Engineer: The target is the molybdopterin synthase sulfur carrier subunit: MSGTVNVKILFFAKAREIFGKSVDYLEVETPITHKNLLEIIVNHYSLNQLRNQIILSINQDFLEPGDQILTLKPGDELAVIPPLSGG

The starting nanobody, numbered sequentially along its chain rather than by an antibody scheme, is: QVQLQESGGGLVQAGGSLRLSCAASGSIDQFLFMGWYRQAPGKQRELVAAIIDNIYPAYANSVKGRFTISRDNAANTVYLQMNSLKPEDTAVYYCNVRVERPGGRYGSYWGQGTQVTVSS

Predicted complex (target, then binder):
Amino acid sequence: MSGTVNVKILFFAKAREIFGKSVDYLEVETPITHKNLLEIIVNHYSLNQLRNQIILSINQDFLEPGDQILTLKPGDELAVIPPLSGG
Amino acid sequence: QVQLQESGGGLVQAGGSLRLSCAASGSIDQFLFMGWYRQAPGKQRELVAAIIDNIYPAYANSVKGRFTISRDNAANTVYLQMNSLKPEDTAVYYCNVRVERPGGRYGSYWGQGTQVTVSS
Repeated sequence: MSGTVNVKILFFAKAREIFGKSVDYLEVETPITHKNLLEIIVNHYSLNQLRNQIILSINQDFLEPGDQILTLKPGDELAVIPPLSGG
Repeated sequence: QVQLQESGGGLVQAGGSLRLSCAASGSIDQFLFMGWYRQAPGKQRELVAAIIDNIYPAYANSVKGRFTISRDNAANTVYLQMNSLKPEDTAVYYCNVRVERPGGRYGSYWGQGTQVTVSS
């Protein structure tokens, strides 16, 4: 019952600056925990300096941090929302 | 410097509606985040809704479909339309904006808090 799906990823603010683009598409395993999804994104896009401050959303729903298990579907839209404070 | 003016809270019966507003003024080059948090007694402050980079709205699951965030670019004002209110929505609501200021400086600013009380 596992596999990969292609998800659309939107990058905002500092995450967009680091990546250099506002959008990308990535093959991501599913089901996947929120923690593992964050790790994949941070490592793939070199966002390590933001790791503990990123808010993720899927299809405009903010995700709860931790071990929440996510079932991703093809075409899901993931937003990478970096921290609001700190320079 | 940036100042926020919040308004729109109050007491309402379950099923009712309220519209919160938050007007920002001061030296602002652009808005990176305009949003609303809420804090109920004995609970941690939680993110309710936000517009990221003036283009991407997102919501907490508990309010999606009932609350709508919007902005008025000309007035530098963000609004939270809260429909189908439930007693569980009772909290102090805080506007938070993050901006880029002249000279490449960043700032995060909070409103004073607006009480919303939903009676059954």

Where does it sit?

Analyst: Its CDR2 lies against the target's strand residues Leu10, Phe12, Ala79 and Ile81 and the loop from Asn59 to Phe62, with a salt bridge to helical Arg16. CDR1 and CDR3 reach Leu84 in the target's tail. Every structure and binding effect here is computed, with nothing made or measured.

Engineer: The first step is Asp53Glu in the binder's CDR2. The aspartate rests on target Phe12 and forms that Arg16 salt bridge.

Analyst: This is expected to enhance affinity. Glutamate keeps both contacts and adds a hydrogen bond to the target's Ala13 backbone. Its extra length may position the charge more comfortably. It carries forward.

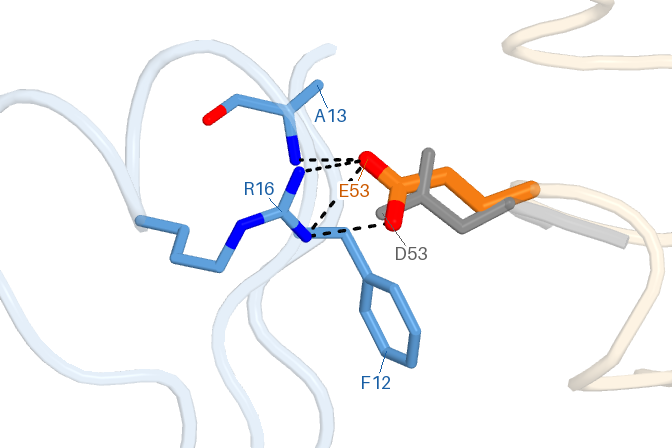
Asp53Glu beside target Phe12, Ala13 and Arg16, with the old side chain gray, the new one orange and target residues blue. The close-ups each come from a single predicted structure, whose polar contacts are dashed; the description keeps to bonds found in a majority of the models.

Engineer: What about Asn54Leu/Arg98Asp? Asn54 in CDR2 has no stable contact, while Arg98 in CDR3 lies against target Leu84 and hydrogen-bonds to the Pro83 backbone.

Analyst: A large predicted gain, and both substitutions stay. Asp98 touches target Leu84 and bonds to its backbone. Binder Phe33 now meets target Ile81 and Pro83, and binder Ser108 meets Leu84, though binder Ile55 leaves target Phe12. The shorter residue 98 may let the tail settle closer. Leu54 makes no lasting contact, but its share cannot be separated out.

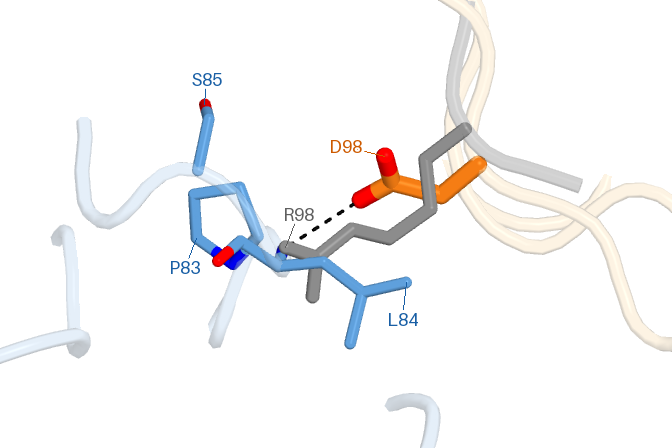
Arg98Asp with target Pro83, Leu84 and Ser85.

Engineer: Next is Ile52Val/Ile55Trp in CDR2. Ile52 sits against target Phe12 and Ile81, and the binder's Ile55 now lacks a regular partner.

Analyst: The calculation favors the pair, which joins the best design so far. Val52 keeps both contacts, Trp55 reaches target Phe12, and binder Pro57 meets target Gln60. The broad indole plausibly covers more of Phe12, although neither substitution appears alone.

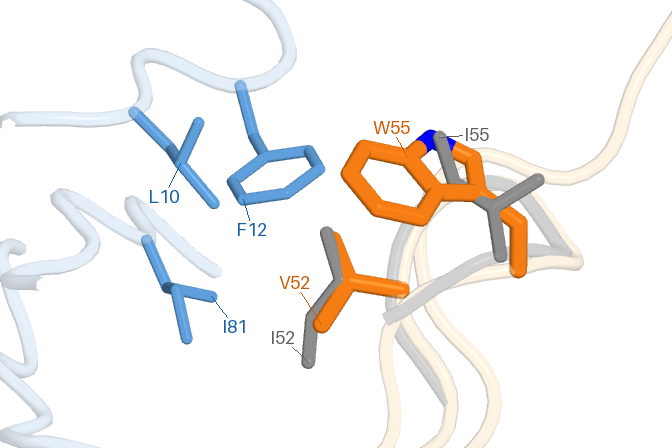
Ile52Val/Ile55Trp with target Leu10, Phe12 and Ile81.

Engineer: And Tyr56Asp/Ala58Thr, also in CDR2? Tyr56 contacts target Leu10, Phe12, Gln60, Ala79 and Ile81 and hydrogen-bonds to Ser57. Ala58 touches target Gln60 and Phe62.

Analyst: That is expected to reduce affinity sharply, and the binder shifts. Asp56 only grazes target Gln60. Thr58 adds target Asp61 and a bond to the Gln60 backbone, but a small charged residue at 56 probably cannot replace a ring on that largely nonpolar patch.

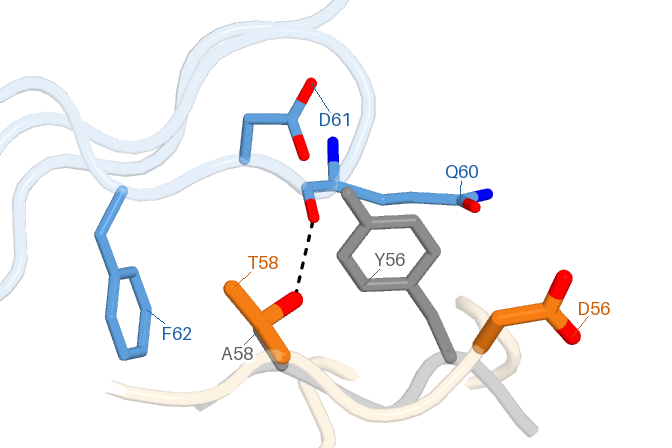
Tyr56Asp/Ala58Thr near target Gln60, Asp61 and Phe62, with the old binder laid onto the new pose.

Engineer: How does Phe33Leu/Asp98Tyr fare? Phe33 in CDR1 covers target Ile81 and Pro83, and Asp98 holds Leu84 and its backbone.

Analyst: It is strongly disfavored by the calculation. Leu33 touches target Leu84 instead, and Tyr98 merely brushes Pro83, without the backbone bond. Binder Tyr106 also loses its hydrogen bond to target Glu17. Either substitution could be loosening the hold on the tail.

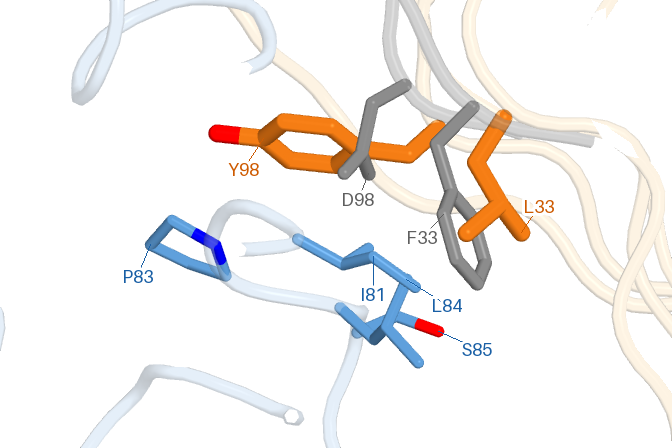
Phe33Leu/Asp98Tyr with target Ile81, Pro83, Leu84 and Ser85.

Engineer: Then Phe33Val/Tyr56Asp, replacing the ring on target Ile81 and Pro83 and the ring on the Leu10 and Phe12 patch?

Analyst: The predicted loss is large. No reliable binding arrangement emerges, so new contacts cannot be described. Removing both aromatics may leave too little nonpolar surface to seat the binder.

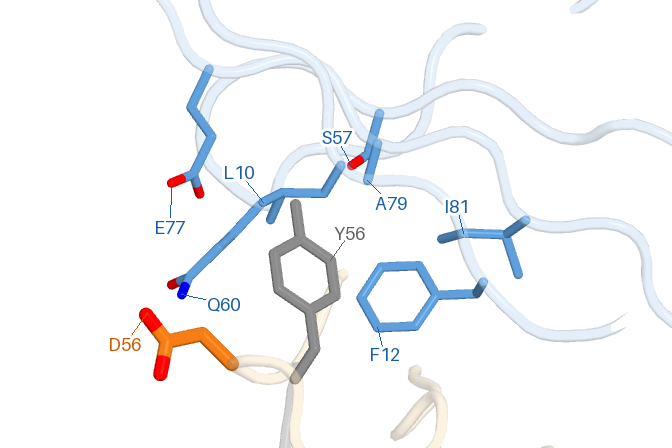
Tyr56Asp laid onto the earlier design's pose, with target Leu10, Phe12, Ser57 and Ile81 among the residues drawn.

Engineer: Consider Tyr59His/Gly107Ser. Tyr59 in CDR2 pairs backbone to backbone with target Gln60 and Phe62, and Gly107 in CDR3 skims Leu84.

Analyst: Affinity is expected to fall. His59 preserves the pairing, and Ser107 finds no consistent partner. Binder Glu100 comes near target Glu17, and binder Lys64 loses its bond to the target's Asn59 backbone. Repulsion between the glutamates may contribute.

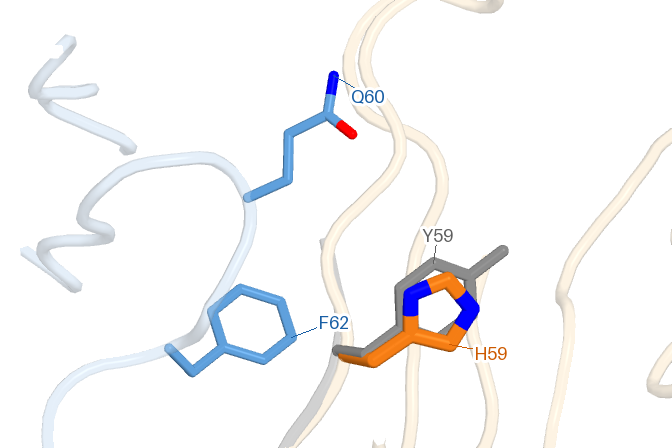
Tyr59His with target Gln60 and Phe62.

Engineer: What of Ala50Val/Ser108Gly? Ala50 in CDR2 hardly reaches target Phe62, while Ser108 in CDR3 rests on Leu84.

Analyst: The calculation weighs heavily against it. Val50 does reach Phe62, and binder Asp98 gains a bond to target Ser85, but Gly108 gives up Leu84 and just grazes Ser85. Lost packing, a floppier loop or crowding by valine could each be responsible.

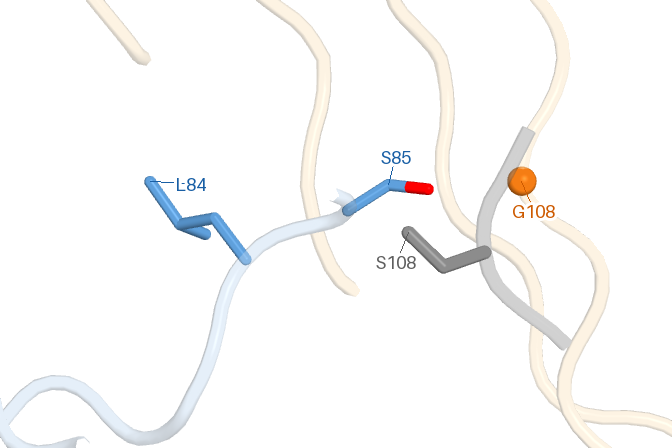
Ser108Gly with target Leu84 and Ser85.

Engineer: The next step is Tyr56Trp/Ala58Phe. Tyr56 spans the target's strand patch, and Ala58 sits beside it on Gln60 and Phe62.

Analyst: Here the prediction is a large loss. Phe58 spreads across target Phe12, Ser57, Gln60, Phe62, Ala79 and Ile81, while Trp56 retains only Phe12. The two rings seem to compete for the space tyrosine occupies.

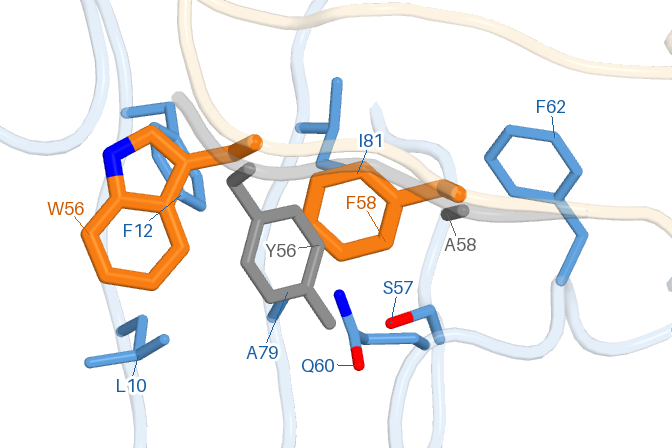
Tyr56Trp/Ala58Phe with target Leu10, Phe12, Ser57, Gln60, Phe62, Ala79 and Ile81.

Engineer: And Glu53Tyr alone? The glutamate touches target Phe12, bonds to the Ala13 backbone and pairs with Arg16.

Analyst: It is expected to reduce affinity greatly. Tyr53 lies against Phe12 and Arg16 and even hydrogen-bonds to the arginine, but the salt bridge and Ala13 bond disappear, as do some contacts with the target's tail. A neutral ring apparently cannot stand in for the negative charge.

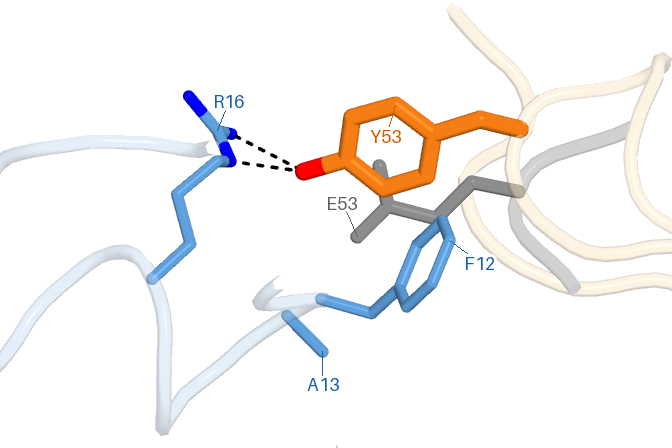
Glu53Tyr with target Phe12, Ala13 and Arg16.

Engineer: What does Tyr56Trp do by itself, given tyrosine's packing on the strands and its bond to target Ser57?

Analyst: It brings a steep predicted loss. Tryptophan covers the same target residues and touches Ser57, but without the hydrogen bond. Neighboring binder Pro57 trades packing on target Gln60 for a backbone bond. Tyrosine's hydroxyl and exact shape probably matter as well as its aromatic surface.

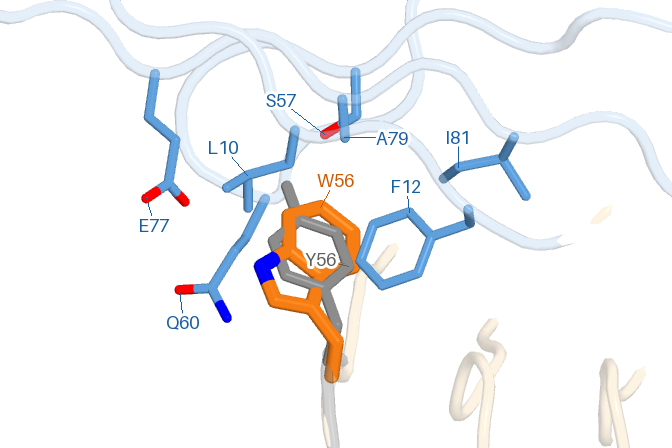
Tyr56Trp with target Leu10, Phe12, Ser57, Gln60, Glu77, Ala79 and Ile81.

Engineer: Now Ala58Tyr/Asp98Glu. Ala58 meets target Gln60 and Phe62, and Asp98 bonds to the Leu84 backbone.

Analyst: This pair is strongly disfavored. Tyr58 adds contacts with the target's Ile55 and Ile81, but Glu98 loses the bond and only brushes Leu84 and Ser85. Binder Phe33 and Ser108 lose their target contacts too. Glutamate may be too long, or the new ring may displace Phe33 from Ile81.

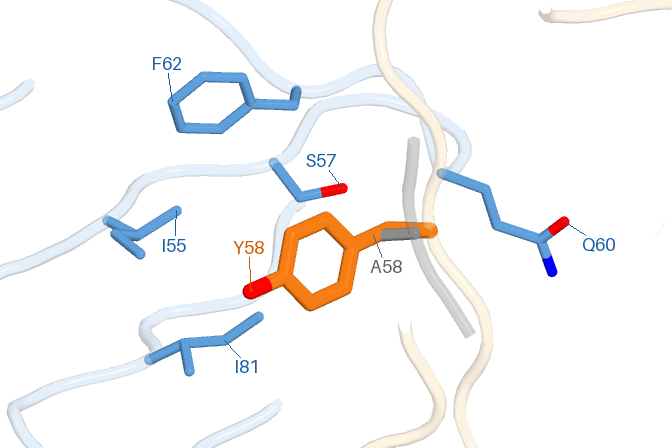
Ala58Tyr with target Ile55, Ser57, Gln60, Phe62 and Ile81.

Engineer: How about Val52Met/Tyr59Gln? Val52 touches target Phe12 and Ile81, and Tyr59 makes the backbone pairing with Gln60 and Phe62.

Analyst: Predicted affinity is essentially unchanged, so the best design so far stands. Met52 keeps valine's partners. Gln59 keeps the pairing and adds bonds to target Asp61 and the Gln60 backbone. Binder Tyr56 switches its bond from target Ser57 to Glu77, and binder Lys64 loses its bond to target Asn59. These changes may cancel.

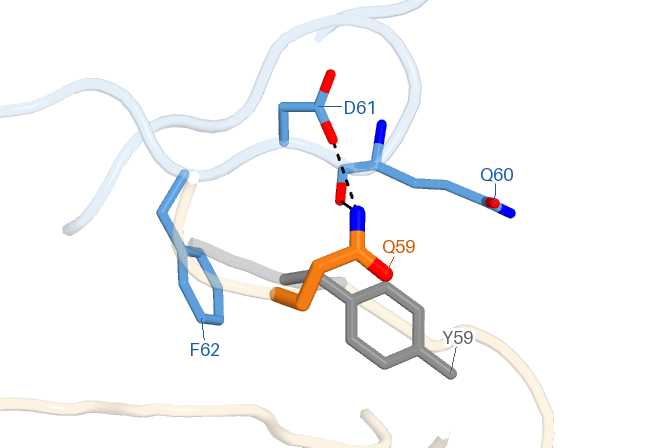
Tyr59Gln with target Gln60, Asp61 and Phe62.

Engineer: Take Glu53Ile/Tyr56Leu, replacing the partner of target Arg16 and the ring on the strand patch.

Analyst: Affinity is expected to drop substantially. The binder shifts, Ile53 has no stable contact, and Leu56 touches only target Gln60. Binder Trp55 also leaves target Phe12. Nonpolar character alone appears insufficient to replace the charge and the ring.

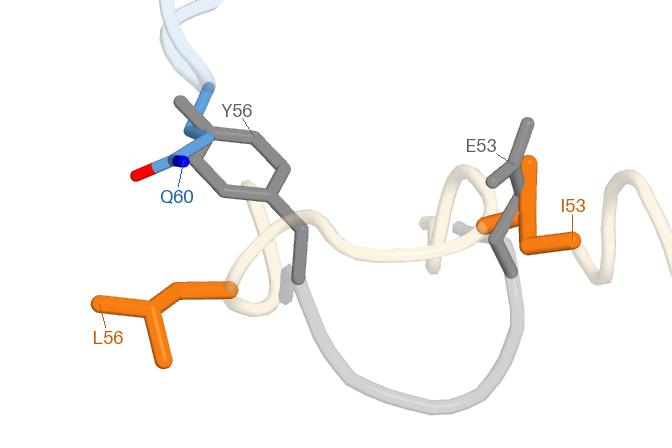
Glu53Ile/Tyr56Leu near target Gln60, with the old binder laid onto the new pose.

Engineer: And Glu53Asp/Pro57Ser? Glu53 engages target Phe12, Ala13 and Arg16, while Pro57 in CDR2 leans on Gln60.

Analyst: The result is a predicted loss. Asp53 keeps all those interactions, even the Ala13 bond, and binder Ser57 makes a backbone bond to target Gln60 in place of packing. The contacts explain little, though the direction agrees with the first step, and losing proline may loosen the loop.

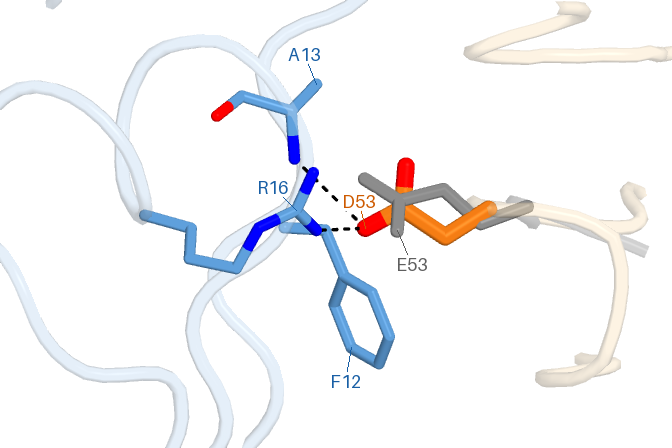
Glu53Asp with target Phe12, Ala13 and Arg16.

Engineer: What happens with just Tyr56Leu, at the position covering target Leu10, Phe12, Ala79 and Ile81?

Analyst: The calculation strongly disfavors it. The binder again shifts, leaving Leu56 on target Gln60 alone, while binder Val52 leaves target Ile81 and Glu53 leaves Phe12. Since one substitution does this, tyrosine likely anchors the whole loop.

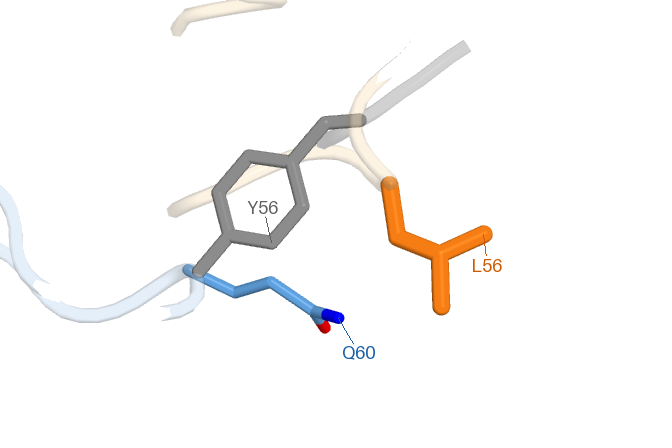
Tyr56Leu near target Gln60, with the old binder laid onto the new pose.

Engineer: In CDR3, what about Gly107Gln/Ser108Arg? The glycine skims target Leu84 and the serine sits against it.

Analyst: A large predicted loss follows. Gln107 finds no steady partner, and Arg108 only brushes the target from Pro83 to Gly86. Binder Trp110 leaves target Ser85, and binder Glu100 again approaches target Glu17. The longer side chains may not fit beside the tail.

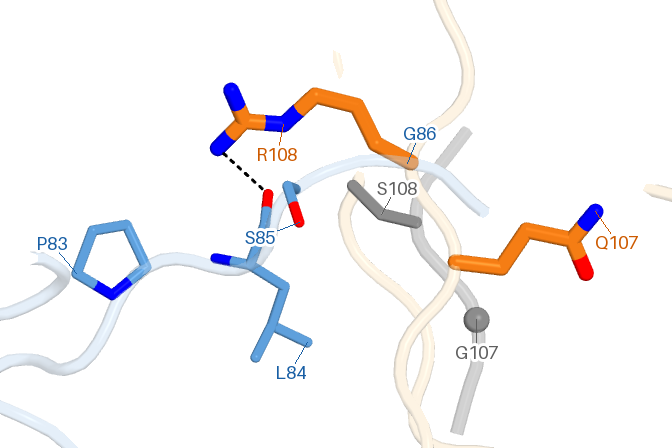
Gly107Gln/Ser108Arg with target Pro83, Leu84, Ser85 and Gly86.

Engineer: And Tyr106Lys, where the CDR3 tyrosine hydrogen-bonds to target Glu17?

Analyst: It is expected to weaken binding considerably. Despite its charge, lysine forms no salt bridge with Glu17 and lies against target Ser85. Binder Asp98 loses its backbone bond to target Leu84, and Phe33 slides from Ile81 and Pro83 onto Leu84. The tyrosine may help keep CDR3 and the tail aligned.

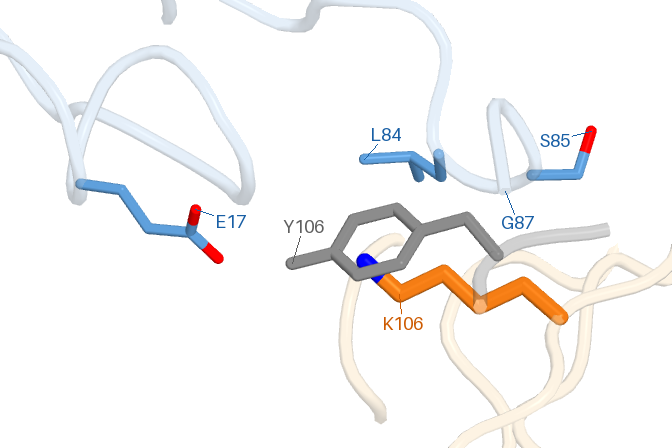
Tyr106Lys with target Glu17, Leu84, Ser85 and Gly87.

Engineer: Which design comes out best overall?

Analyst: The one carrying Ile52Val/Asp53Glu/Asn54Leu/Ile55Trp/Arg98Asp, with a confidently modelled interface and a large predicted gain over the start: QVQLQESGGGLVQAGGSLRLSCAASGSIDQFLFMGWYRQAPGKQRELVAAIVELWYPAYANSVKGRFTISRDNAANTVYLQMNSLKPEDTAVYYCNVDVERPGGRYGSYWGQGTQVTVSS

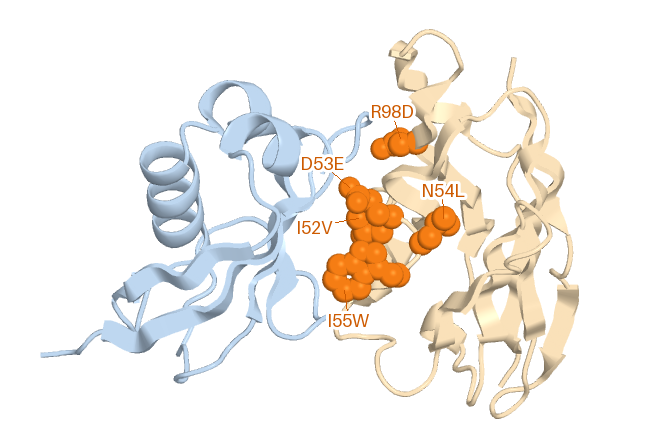
The whole final complex, target pale blue and binder pale orange, with side chains that differ from the start as orange spheres.

Engineer: So what does this target want from a binder?

Analyst: The predictions favor tyrosine at binder position 56, covering the target's strand patch near Ser57, and glutamate at 53, facing Arg16. Nonpolar residues at 52 and 55 cover target Phe12. A small residue at 58 and the backbone of 59 meet target Gln60 and Phe62, with binder Lys64 pairing with Asp61. Toward the tail, they favor Phe33 on target Ile81 and Pro83, and short Asp98 and Ser108 at Leu84, with binder Tyr106 reaching target Glu17.

They disfavor aspartate, leucine or tryptophan at 56, a neutral residue at 53, and lysine at 106. Larger residues at 58, 98, 107 and 108, or smaller ones at 33, also look risky, though that evidence comes only from paired substitutions.